Ranking antibody variants against a Bola-like protein

The starting design is an antibody Fv, a pair of heavy and light variable domains, that sits against the strands and neighboring loops of a Bola-like protein.

Target sequence: MSARTDAEAEQNQITSGVTPDTLTSSLKEKLEATHVEIMDLSGGCGQMYEAIIVSPQFAKKTTLARHRLVNAALKQEIAAIHAWTPKCHTPEEWEKKKAAS

Starting design: VH: EVQLVQSGAEVKKPGESLKISCKGSGYTFTNDAVGWVRQMPGKGLEWMGMIFPKNSYTRYSPSFQGQVTISADKSITTAYLQWSSLKASDTAMYYCARNRPSPKKKKSIPWGQGTLVTVSS VL: DIVMTQTPLSSPVTLGQPASISCRSSQSSVDPRAALFFSWLQQRPGQPPRLLIYKASNRASGVPDRFSGSGAGTDFTLKISRVEAEDVGVYYCMQMYEDPPTFGGGTKVEIK

The two are predicted to dock like this:
């Protein structure tokens, strides 16, 4: 766990250039994501992210194909961080998942 | 000041359900993950899992997946750890902790004071 | 899961003398970023744990300068330059480099 804070989250933008906002913007722009949730697993260090990504572009694709699509869209961002774990859903899958929870 | 205040000690029998709480104050509760840590009597620390209260995204250690439920109610800034059926081996001290270091002008990462759970016949 | 191996298990120390605690990670690769996710915790008797050192070498707020951390990769060390009575307790290393986070087994520091 790092000494990261809200102020240190701003400094994270300076060190890696990758933030939840930049990840969200890229996903919406490049994958037409309709919903994105970014979880910083590194306690604010900006180095380990898990993401919920909802996009119609994932329809009829395997998990592997979905991950490849995301990794291509975020190639530069992923190279700058320690770990990246996408959870990819179509809008239909996401609505079913929310209803079941 | 940042605080995590846990519910009081519990004495339960095997098979009973239990839900213990961890109330955060002094910070924006939805900005940080809340983690749960078990300490069995005379033993070390075990990370159980965590929750991001903003969206209720939950992660579990493989050893605890399916054994407990972690949840949160962000409207009252409270995280929960829950068992549907307690076992004697669940006897332990349970801590909640913020999954974020203190700011450089604040005190260390806050941990709750602990909740002792005793499960015995 | 990453296993964090602490040595020694027990460290009885004369007041004013140094103590040194080692923690070794079972992770297979040497990544210089591993230190960013390495911490030391102190648990005094009857108290919850508290953060002592984060990012391998940075003291948390309120931690006296007699505590120092060092290390990189898979080998980390906590030193107490002059042990005081208030330093009695159990010290744990913790990694958050790989999921799930894991703790070392603990090192009990006592005054002899």
């Amino acid at each position: 766990m790092s000494a990261r804070t809200d102020a240190e989250a701003e400094q994270n933008q300076i060190t890696s250039g990758v933030t939840p906002d930049t990840l969200t913007s890229s996903l919406k722009e490049k994958l037409e994501a309709t919903h994105v949730e970014i979880m910083d697993l590194s306690g604010g260090c900006g180095q380990m992210y898990e993401a919920i990504i909802v996009s119609p572009q994932f329809a009829k694709k395997t998990t592997l194909a979905r991950h490849r699509l995301v990794n291509a869209a975020l190639k530069q961002e992923i190279a700058a961080i320690h770990a990246w774990t996408p959870k990819c859903h179509t809008p239909e899958e996401w609505e079913k998942k929310k209803a079941a929870s | 000041e940042v605080q995590l205040v846990q519910s009081g000690a519990e004495v339960k029998k095997p098979g009973e359900s239990l839900k213990i709480s961890c109330k955060g104050s002094g910070y924006t509760f939805t900005n940080d993950a809340v983690g749960w840590v078990r300490q069995m009597p005379g033993k070390g620390l075990e990370w159980m899992g965590m929750i991001f209260p903003k969206n209720s995204y939950t992660r579990y250690s493989p050893s605890f997946q399916g054994q407990v439920t972690i949840s949160a109610d962000k409207s009252i800034t409270t995280a929960y750890l829950q068992w549907s059926s307690l076992k004697a081996s669940d006897t332990a001290m349970y801590y909640c902790a913020r999954n974020r270091p203190s700011p450089k002008k604040k005190k260390s990462i806050p941990w709750g004071q602990g909740t002792l759970v005793t499960v015995s016949s | 899961d990453i296993v964090m191996t602490q040595t020694p298990l027990s460290s009885p120390v004369t007041l004013g003398q140094p103590a040194s605690i080692s923690c070794r990670s079972s992770q297979s690769s040497v990544d210089p970023r591993a230190a960013l996710f390495f911490s030391w915790l102190q648990q005094r008797p009857g108290q919850p744990p508290r953060l002592l050192i984060y990012k391998a070498s940075n003291r948390a707020s309120g931690v006296p300068d007699r505590f120092s951390g060092s290390g990189a990769g898979t080998d980390f060390t906590l030193k107490i330059s002059r042990v005081e009575a208030e330093d009695v307790g159990v010290y744990y290393c913790m990694q958050m480099y790989e999921d799930p986070p894991t703790f070392g087994g603990g090192t009990k520091v006592e005054i002899k």

Antibody residues carry the prefix H: for the heavy chain or L: for the light chain, and target residues have no prefix. Numbering runs sequentially along each chain, not by an antibody scheme. Every structure and every change in binding described here comes from computation, not from measurement.

The heavy chain meets the target through its CDR-H2 loop. H:F52 rests on M39 and L41, H:N55 hydrogen-bonds to E37, and H:Y57 and H:R59 both engage E50. The light chain covers mostly loops, with L:R33, L:F37 and L:Y97 gathered around the target's H82. Each mutant is made from the running best and compared with it, beginning with this design.

1. H:F52A removes the ring that lies on M39 and L41, while H:R100L replaces a CDR-H3 arginine that only grazes T5 and G43. Predicted affinity decreases, and the starting design stays. The mutant has no reliable modelled pose, so its contacts cannot show which edit is responsible.

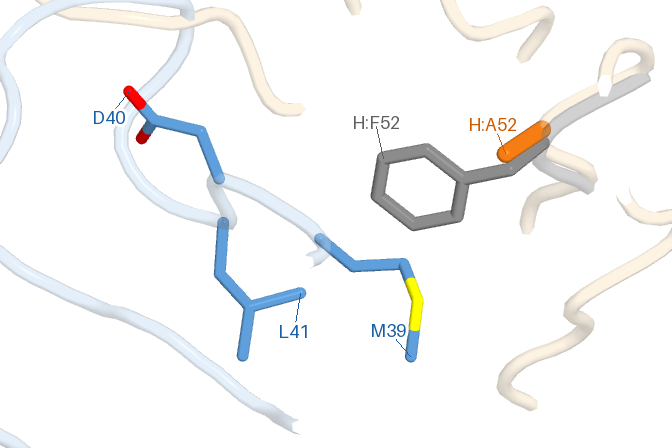
H:F52A is overlaid on the earlier pose beside M39, D40 and L41, with the old side chain gray, the new one orange and target residues blue. Only one of the repeated predictions is pictured each time, with dashes for its possible hydrogen bonds; only those that persist from model to model count as bonds in the text.

2. L:F37E puts an acid in place of the CDR-L1 ring touching S42, Q47, M48 and H82. Alongside it, L:Y54L changes a framework residue with no lasting target contact. The pair decreases predicted affinity and leaves the binding mode uncertain. A charge in a closely packed spot is plausibly costly, though the framework edit may contribute.

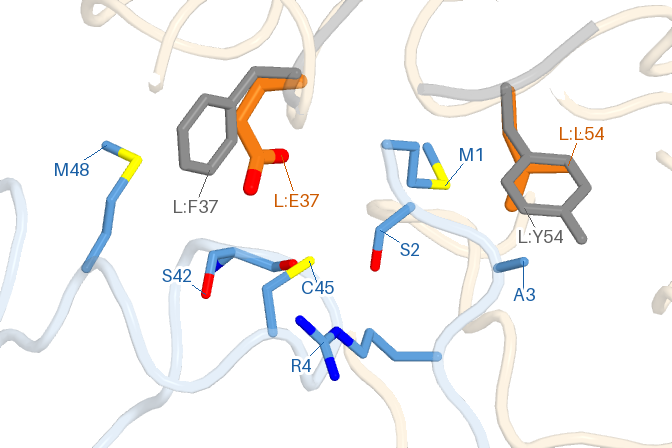
L:F37E and L:Y54L are overlaid on the earlier pose, near target residues including R4, S42, C45 and M48.

3. H:F52A now comes alone, trimming the phenylalanine on M39 and L41 to a methyl group. Predicted affinity decreases. No dependable structure emerges, but alanine is probably too short to cover these hydrophobic side chains.

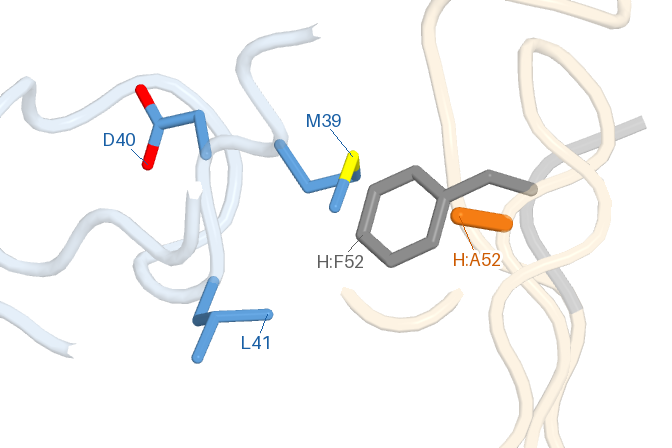
H:F52A is shown on the earlier pose with M39, D40 and L41.

4. L:Y97N changes a CDR-L3 tyrosine that leans on H82 and hydrogen-bonds to it through its own backbone. The result is a decrease in predicted affinity, with the new contacts unresolved. Asparagine could in principle make the same backbone bond, which suggests that the ring's packing matters.

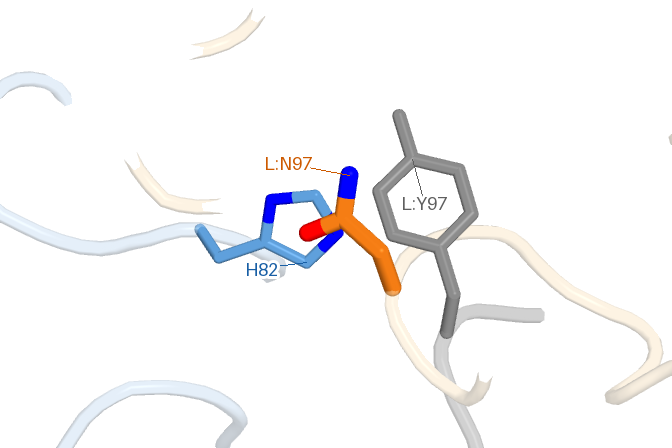
L:Y97N appears next to the target's H82.

5. H:N31R alters a CDR-H1 residue that has no regular partner on the target. H:R59V replaces the arginine that lies against L41 and forms a salt bridge with E50. Together they decrease predicted affinity, and the mutant cannot be placed with confidence. Valine cannot pair with the charge of E50, a likely cost, although neither edit is tested alone.

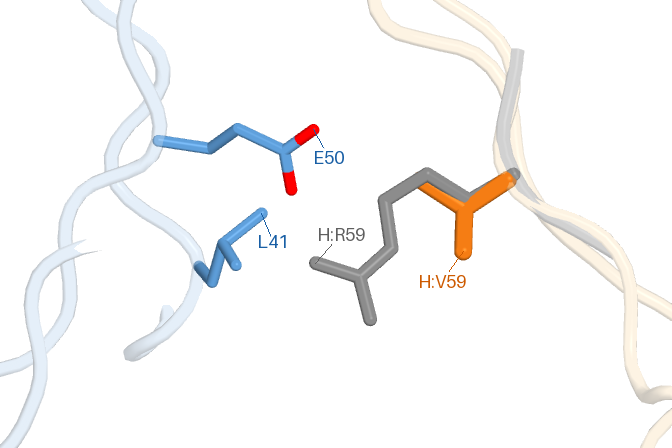
H:R59V is laid onto the earlier pose beside L41 and E50.

6. H:F52L swaps the ring on M39 and L41 for a branched side chain, and H:P101N replaces a CDR-H3 proline that brushes G43. Predicted affinity decreases, with no trustworthy pose to inspect. Leucine may be a poor substitute for a flat ring, but its effect cannot be separated from that of the loop edit.

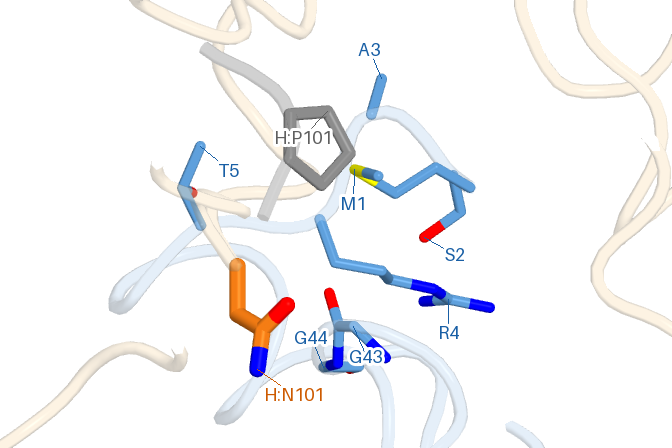
H:P101N is superimposed on the earlier pose, with target residues including R4, T5, G43 and G44.

7. H:Y57Q removes a tyrosine that covers M39, E50 and I52 and hydrogen-bonds to E50. L:Y97S removes the tyrosine on H82. This mutant decreases predicted affinity, and its placement is unclear. Both halves of the interface give up an aromatic surface, so either loss could account for the result.

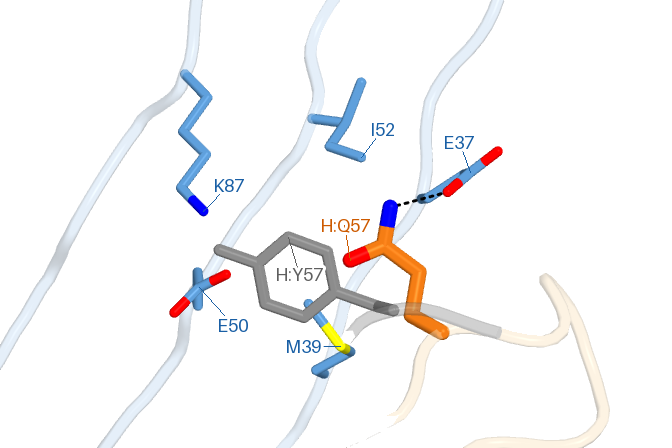
H:Y57Q is drawn among E37, M39, E50, I52 and K87.

8. H:P101H puts histidine in place of the proline that skims G43. L:R33K changes a CDR-L1 arginine that touches H82 and hydrogen-bonds to Q47 and the backbone of I81. Predicted affinity increases, making this mutant the running best. The pose shifts: L:K33 bonds to and rests against Q47, while H:H101 lightly touches G43 and G44. Elsewhere, H:M50 gains contact with L41 and L:F37 leaves S42. The benefit may come from this reseating as a whole, and neither edit can take sole credit.

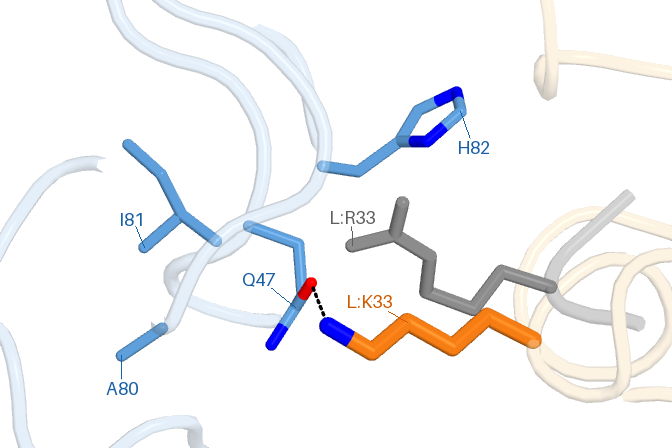
L:R33K is shown with Q47, A80, I81 and H82.

9. H:Y57W enlarges the ring that spans M39, E50 and I52 and removes the hydroxyl available for bonding to E50. Predicted affinity decreases sharply, so the tyrosine stays. With no reliable pose, the reason is an inference: this site on the strands seems to need tyrosine's shape or polar tip, beyond just an aromatic ring.

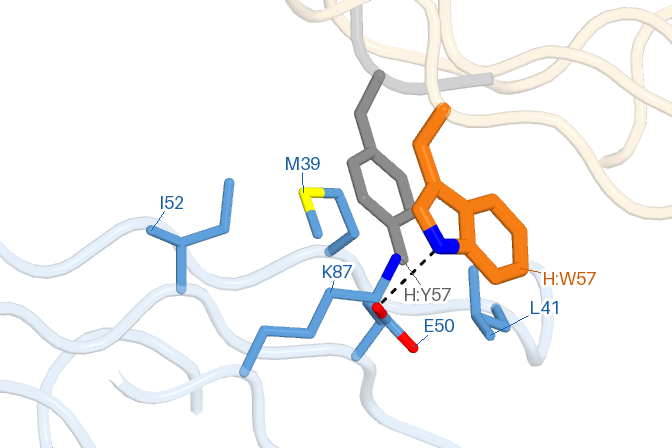
H:Y57W appears with M39, L41, E50, I52 and K87.

10. H:H101N replaces the histidine at the edge of G43 and G44, and L:S57I replaces a CDR-L2 serine with no consistent target contact. Predicted affinity increases, and both edits carry forward. In a shifted pose, H:N101 makes a backbone-to-backbone hydrogen bond with G43 and packs against C45. L:I57 meets the helix residues E8 and N12, and neighboring L:N58 gains a hydrogen bond to N12. Glycines leave a loop's backbone accessible, and asparagine may help CDR-H3 adopt a shape that pairs with it, though either edit could supply the gain.

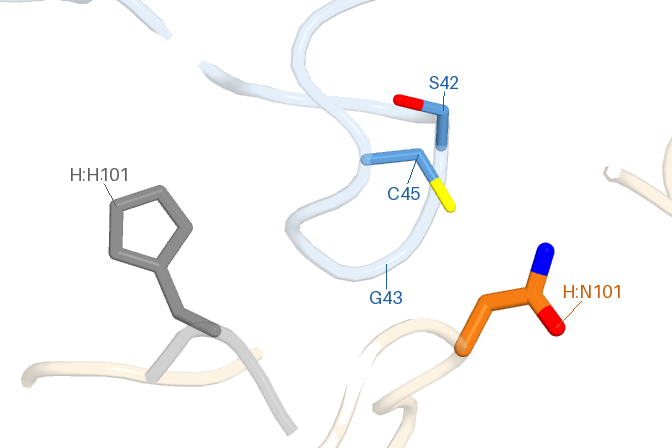
H:H101N is shown near S42, G43 and C45, with the old binder laid onto the new pose.

11. L:D99L exchanges a CDR-L3 aspartate, which has no stable contact with the target, for leucine. There is a large increase in predicted affinity, and this becomes the running best. L:L99 packs against L41, while H:Y57 picks up K87 and L:L36 picks up Q47. The leucine probably extends the hydrophobic enclosure that H:M50 and H:F52 form around L41, a job for which a charged aspartate is poorly suited.

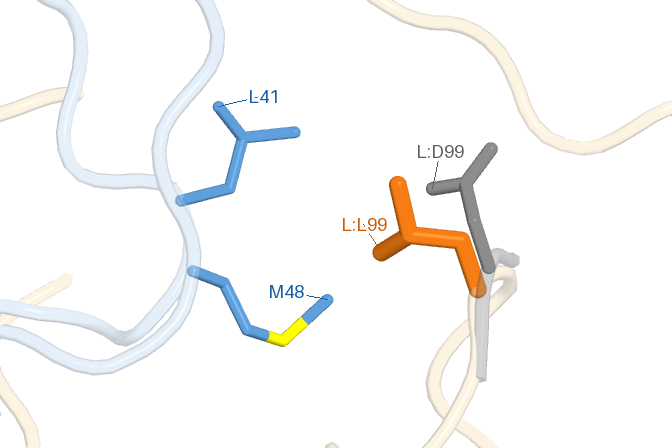
L:D99L is drawn beside L41 and M48.

12. H:R100S shortens the arginine that grazes G43 and G44, and L:D31P replaces a CDR-L1 aspartate in faint contact with H82. Predicted affinity decreases, and neither edit is kept. H:S100 gains a backbone-to-backbone hydrogen bond with G44, but L:P31 has no lasting contact and L:K33 loses its hold on Q47. Proline may distort CDR-L1 enough to outweigh the new bond.

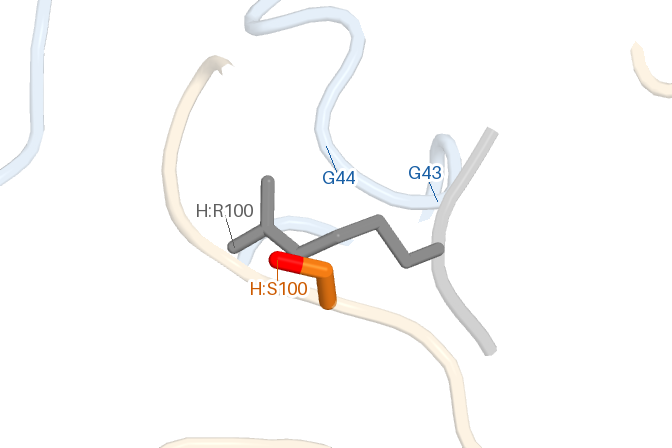
H:R100S appears alongside G43 and G44.

13. H:F52A is applied to the current running best, where the ring lies across M39, D40 and L41. Predicted affinity decreases steeply, and the mutant has no well-defined pose. The added packing around L41 apparently cannot stand in for the phenylalanine.

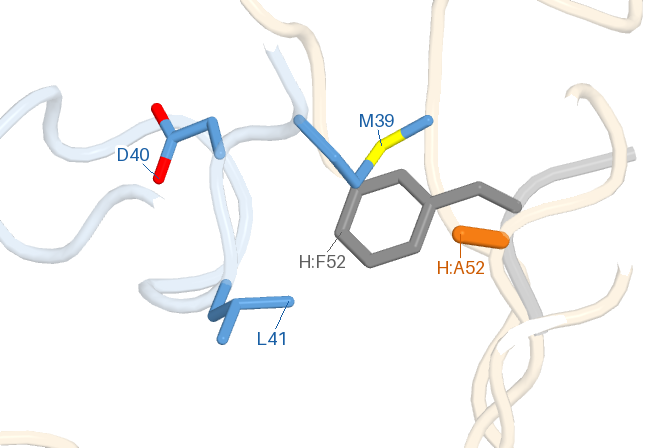
H:F52A is shown against M39, D40 and L41.

14. L:I57H replaces the isoleucine resting on E8 and N12. Predicted affinity is essentially unchanged, and the running best keeps isoleucine. The histidine makes no persistent target contact, so this packing on the helix seems to be worth little. That hints that H:H101N mattered more in mutant 10.

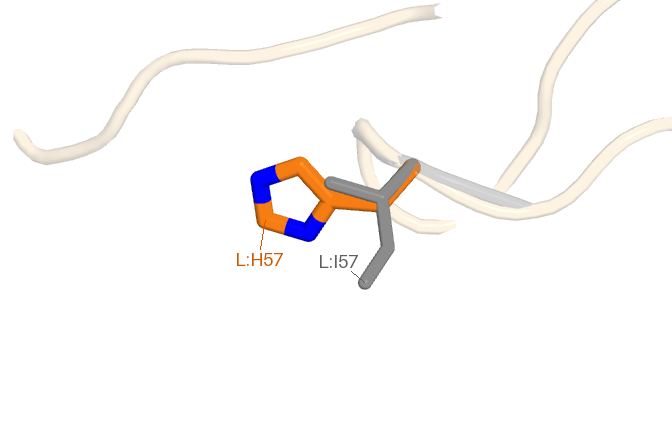
L:I57H is shown with the old binder laid onto the new pose and no target residue near enough to draw.

15. H:F52R puts a long, charged side chain where the ring covers M39, D40 and L41. A large decrease in predicted affinity follows, and the new contacts cannot be assigned. Although the acidic E37 and D40 are nearby, the position appears to depend on flat hydrophobic packing, which arginine supplies poorly.

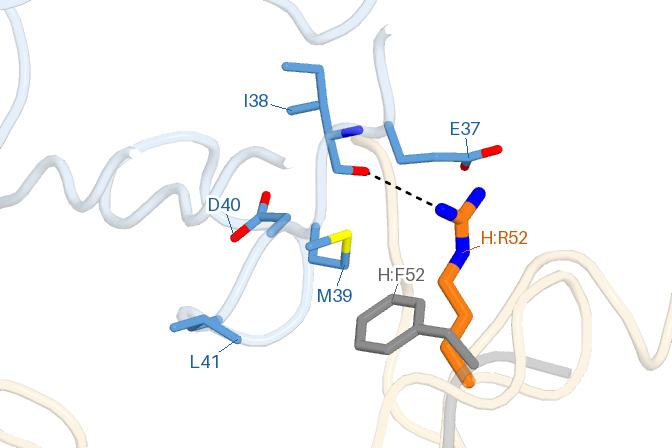
H:F52R is drawn with the target stretch from E37 to L41.

16. H:F52G removes that same side chain entirely, while L:L36I changes the branching of a CDR-L1 leucine touching I14 and Q47. Predicted affinity decreases greatly, leaving no credible pose. The single edits at H:F52 make the missing ring the likelier cause, and the effect of L:L36I remains unknown.

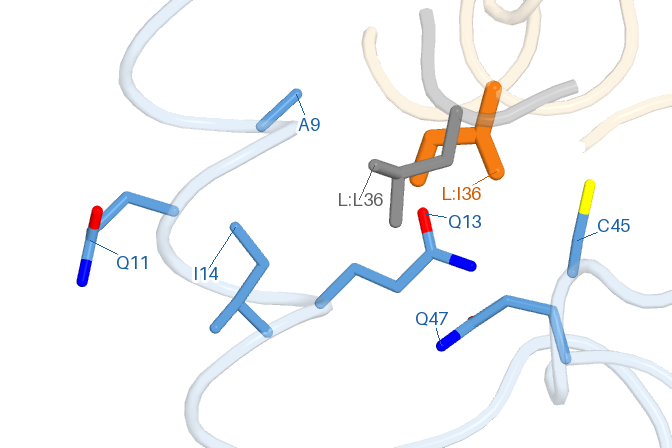
L:L36I appears among target residues including Q11, I14, C45 and Q47.

17. H:R100L replaces the arginine skimming G43 and G44, and L:L36Y puts a bulkier residue in place of the leucine on I14 and Q47. The combination decreases predicted affinity and is set aside. H:L100 only brushes G43, while L:Y36 touches I14 and hydrogen-bonds to its backbone. However, neither L:Y36 nor L:K33 packs against Q47, and H:Y57 loses its packing on K87. Those losses plausibly cost more than the new bond returns.

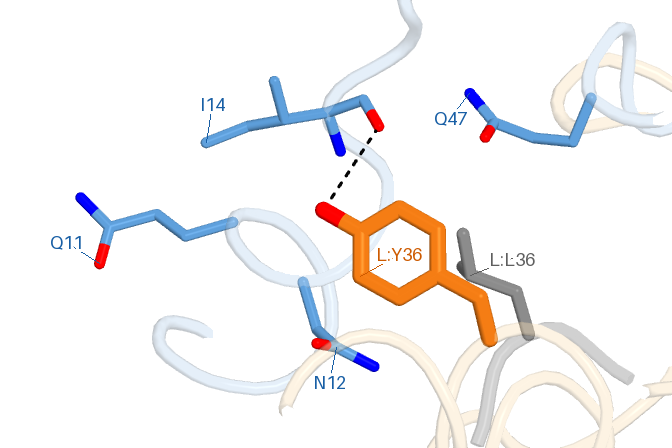
L:L36Y is shown with Q11, N12, I14 and Q47.

18. L:F37L replaces the phenylalanine that now touches S42, Q47, M48 and H82, and L:Y97W enlarges the ring on H82. Predicted affinity holds about level, so the running best stands. The pose shifts, with L:L37 reaching C45 instead of M48 and L:W97 preserving both the packing and the backbone bond to H82. L:D31 also engages H82, while L:K33 trades its hydrogen bonds to Q47 and the A80 backbone for packing on A80. Both edits retain hydrophobic surface, and the gains and losses seem to cancel.

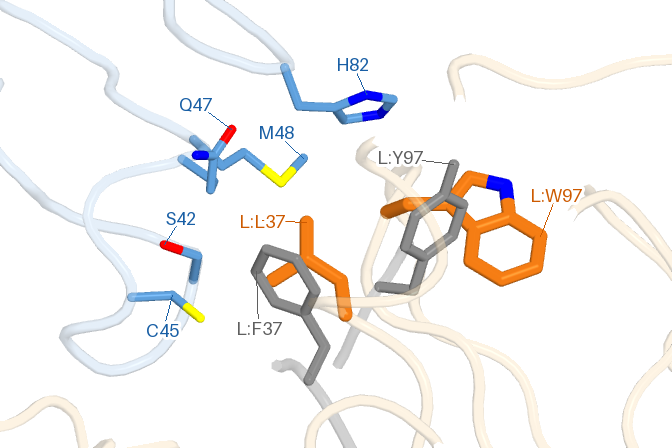
L:F37L and L:Y97W are drawn with S42, C45, Q47, M48 and H82.

The best design overall is mutant 11, whose predicted affinity is far above that of the start and whose interface is modelled with confidence. It differs from the start by H:P101N, L:R33K, L:S57I and L:D99L.

Final design: VH: EVQLVQSGAEVKKPGESLKISCKGSGYTFTNDAVGWVRQMPGKGLEWMGMIFPKNSYTRYSPSFQGQVTISADKSITTAYLQWSSLKASDTAMYYCARNRNSPKKKKSIPWGQGTLVTVSS VL: DIVMTQTPLSSPVTLGQPASISCRSSQSSVDPKAALFFSWLQQRPGQPPRLLIYKAINRASGVPDRFSGSGAGTDFTLKISRVEAEDVGVYYCMQMYELPPTFGGGTKVEIK

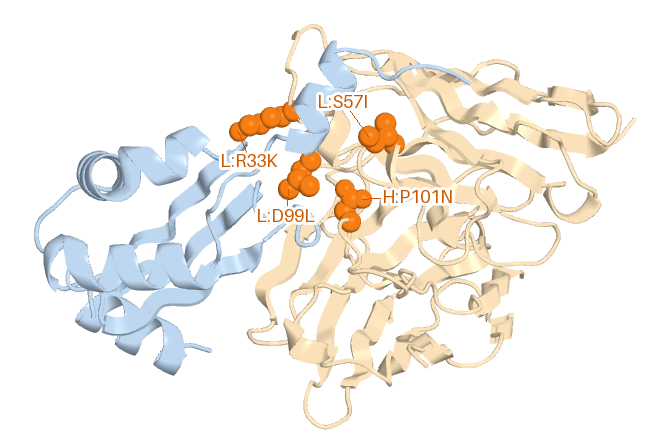
The whole final complex shows the target in pale blue and the binder in pale orange, with side chains that differ from the start as orange spheres.

Against this target, the predictions favor hydrophobic cover over M39 and L41. H:F52 is central, supported by H:M50 and by L:L99, which gives the only gain traced to a single edit. Beside that patch, the favored design pairs the charged strand residues with polar partners: H:N55 with E37, H:Y57 with E50 and K87, and H:R59 with E50.

Along the target's loops, the predictions favor an aromatic ring at L:97 against H82 and a hydrophobic side chain at L:37, with tryptophan and leucine tolerated there as a pair. They also favor keeping L:K33 and L:L36 on Q47, and H:N101 against the backbone of G43, though that evidence comes from combined edits. The helix contact at L:57 looks optional.

The changes to avoid, by these predictions, are shrinking or charging H:F52, putting tryptophan at H:57, and placing a small polar residue at L:97. Paired edits also cast doubt on an acid at L:37 and on giving up the H:R59 salt bridge. An extra hydrogen bond is unlikely to raise predicted affinity if it comes at the expense of the packing around Q47.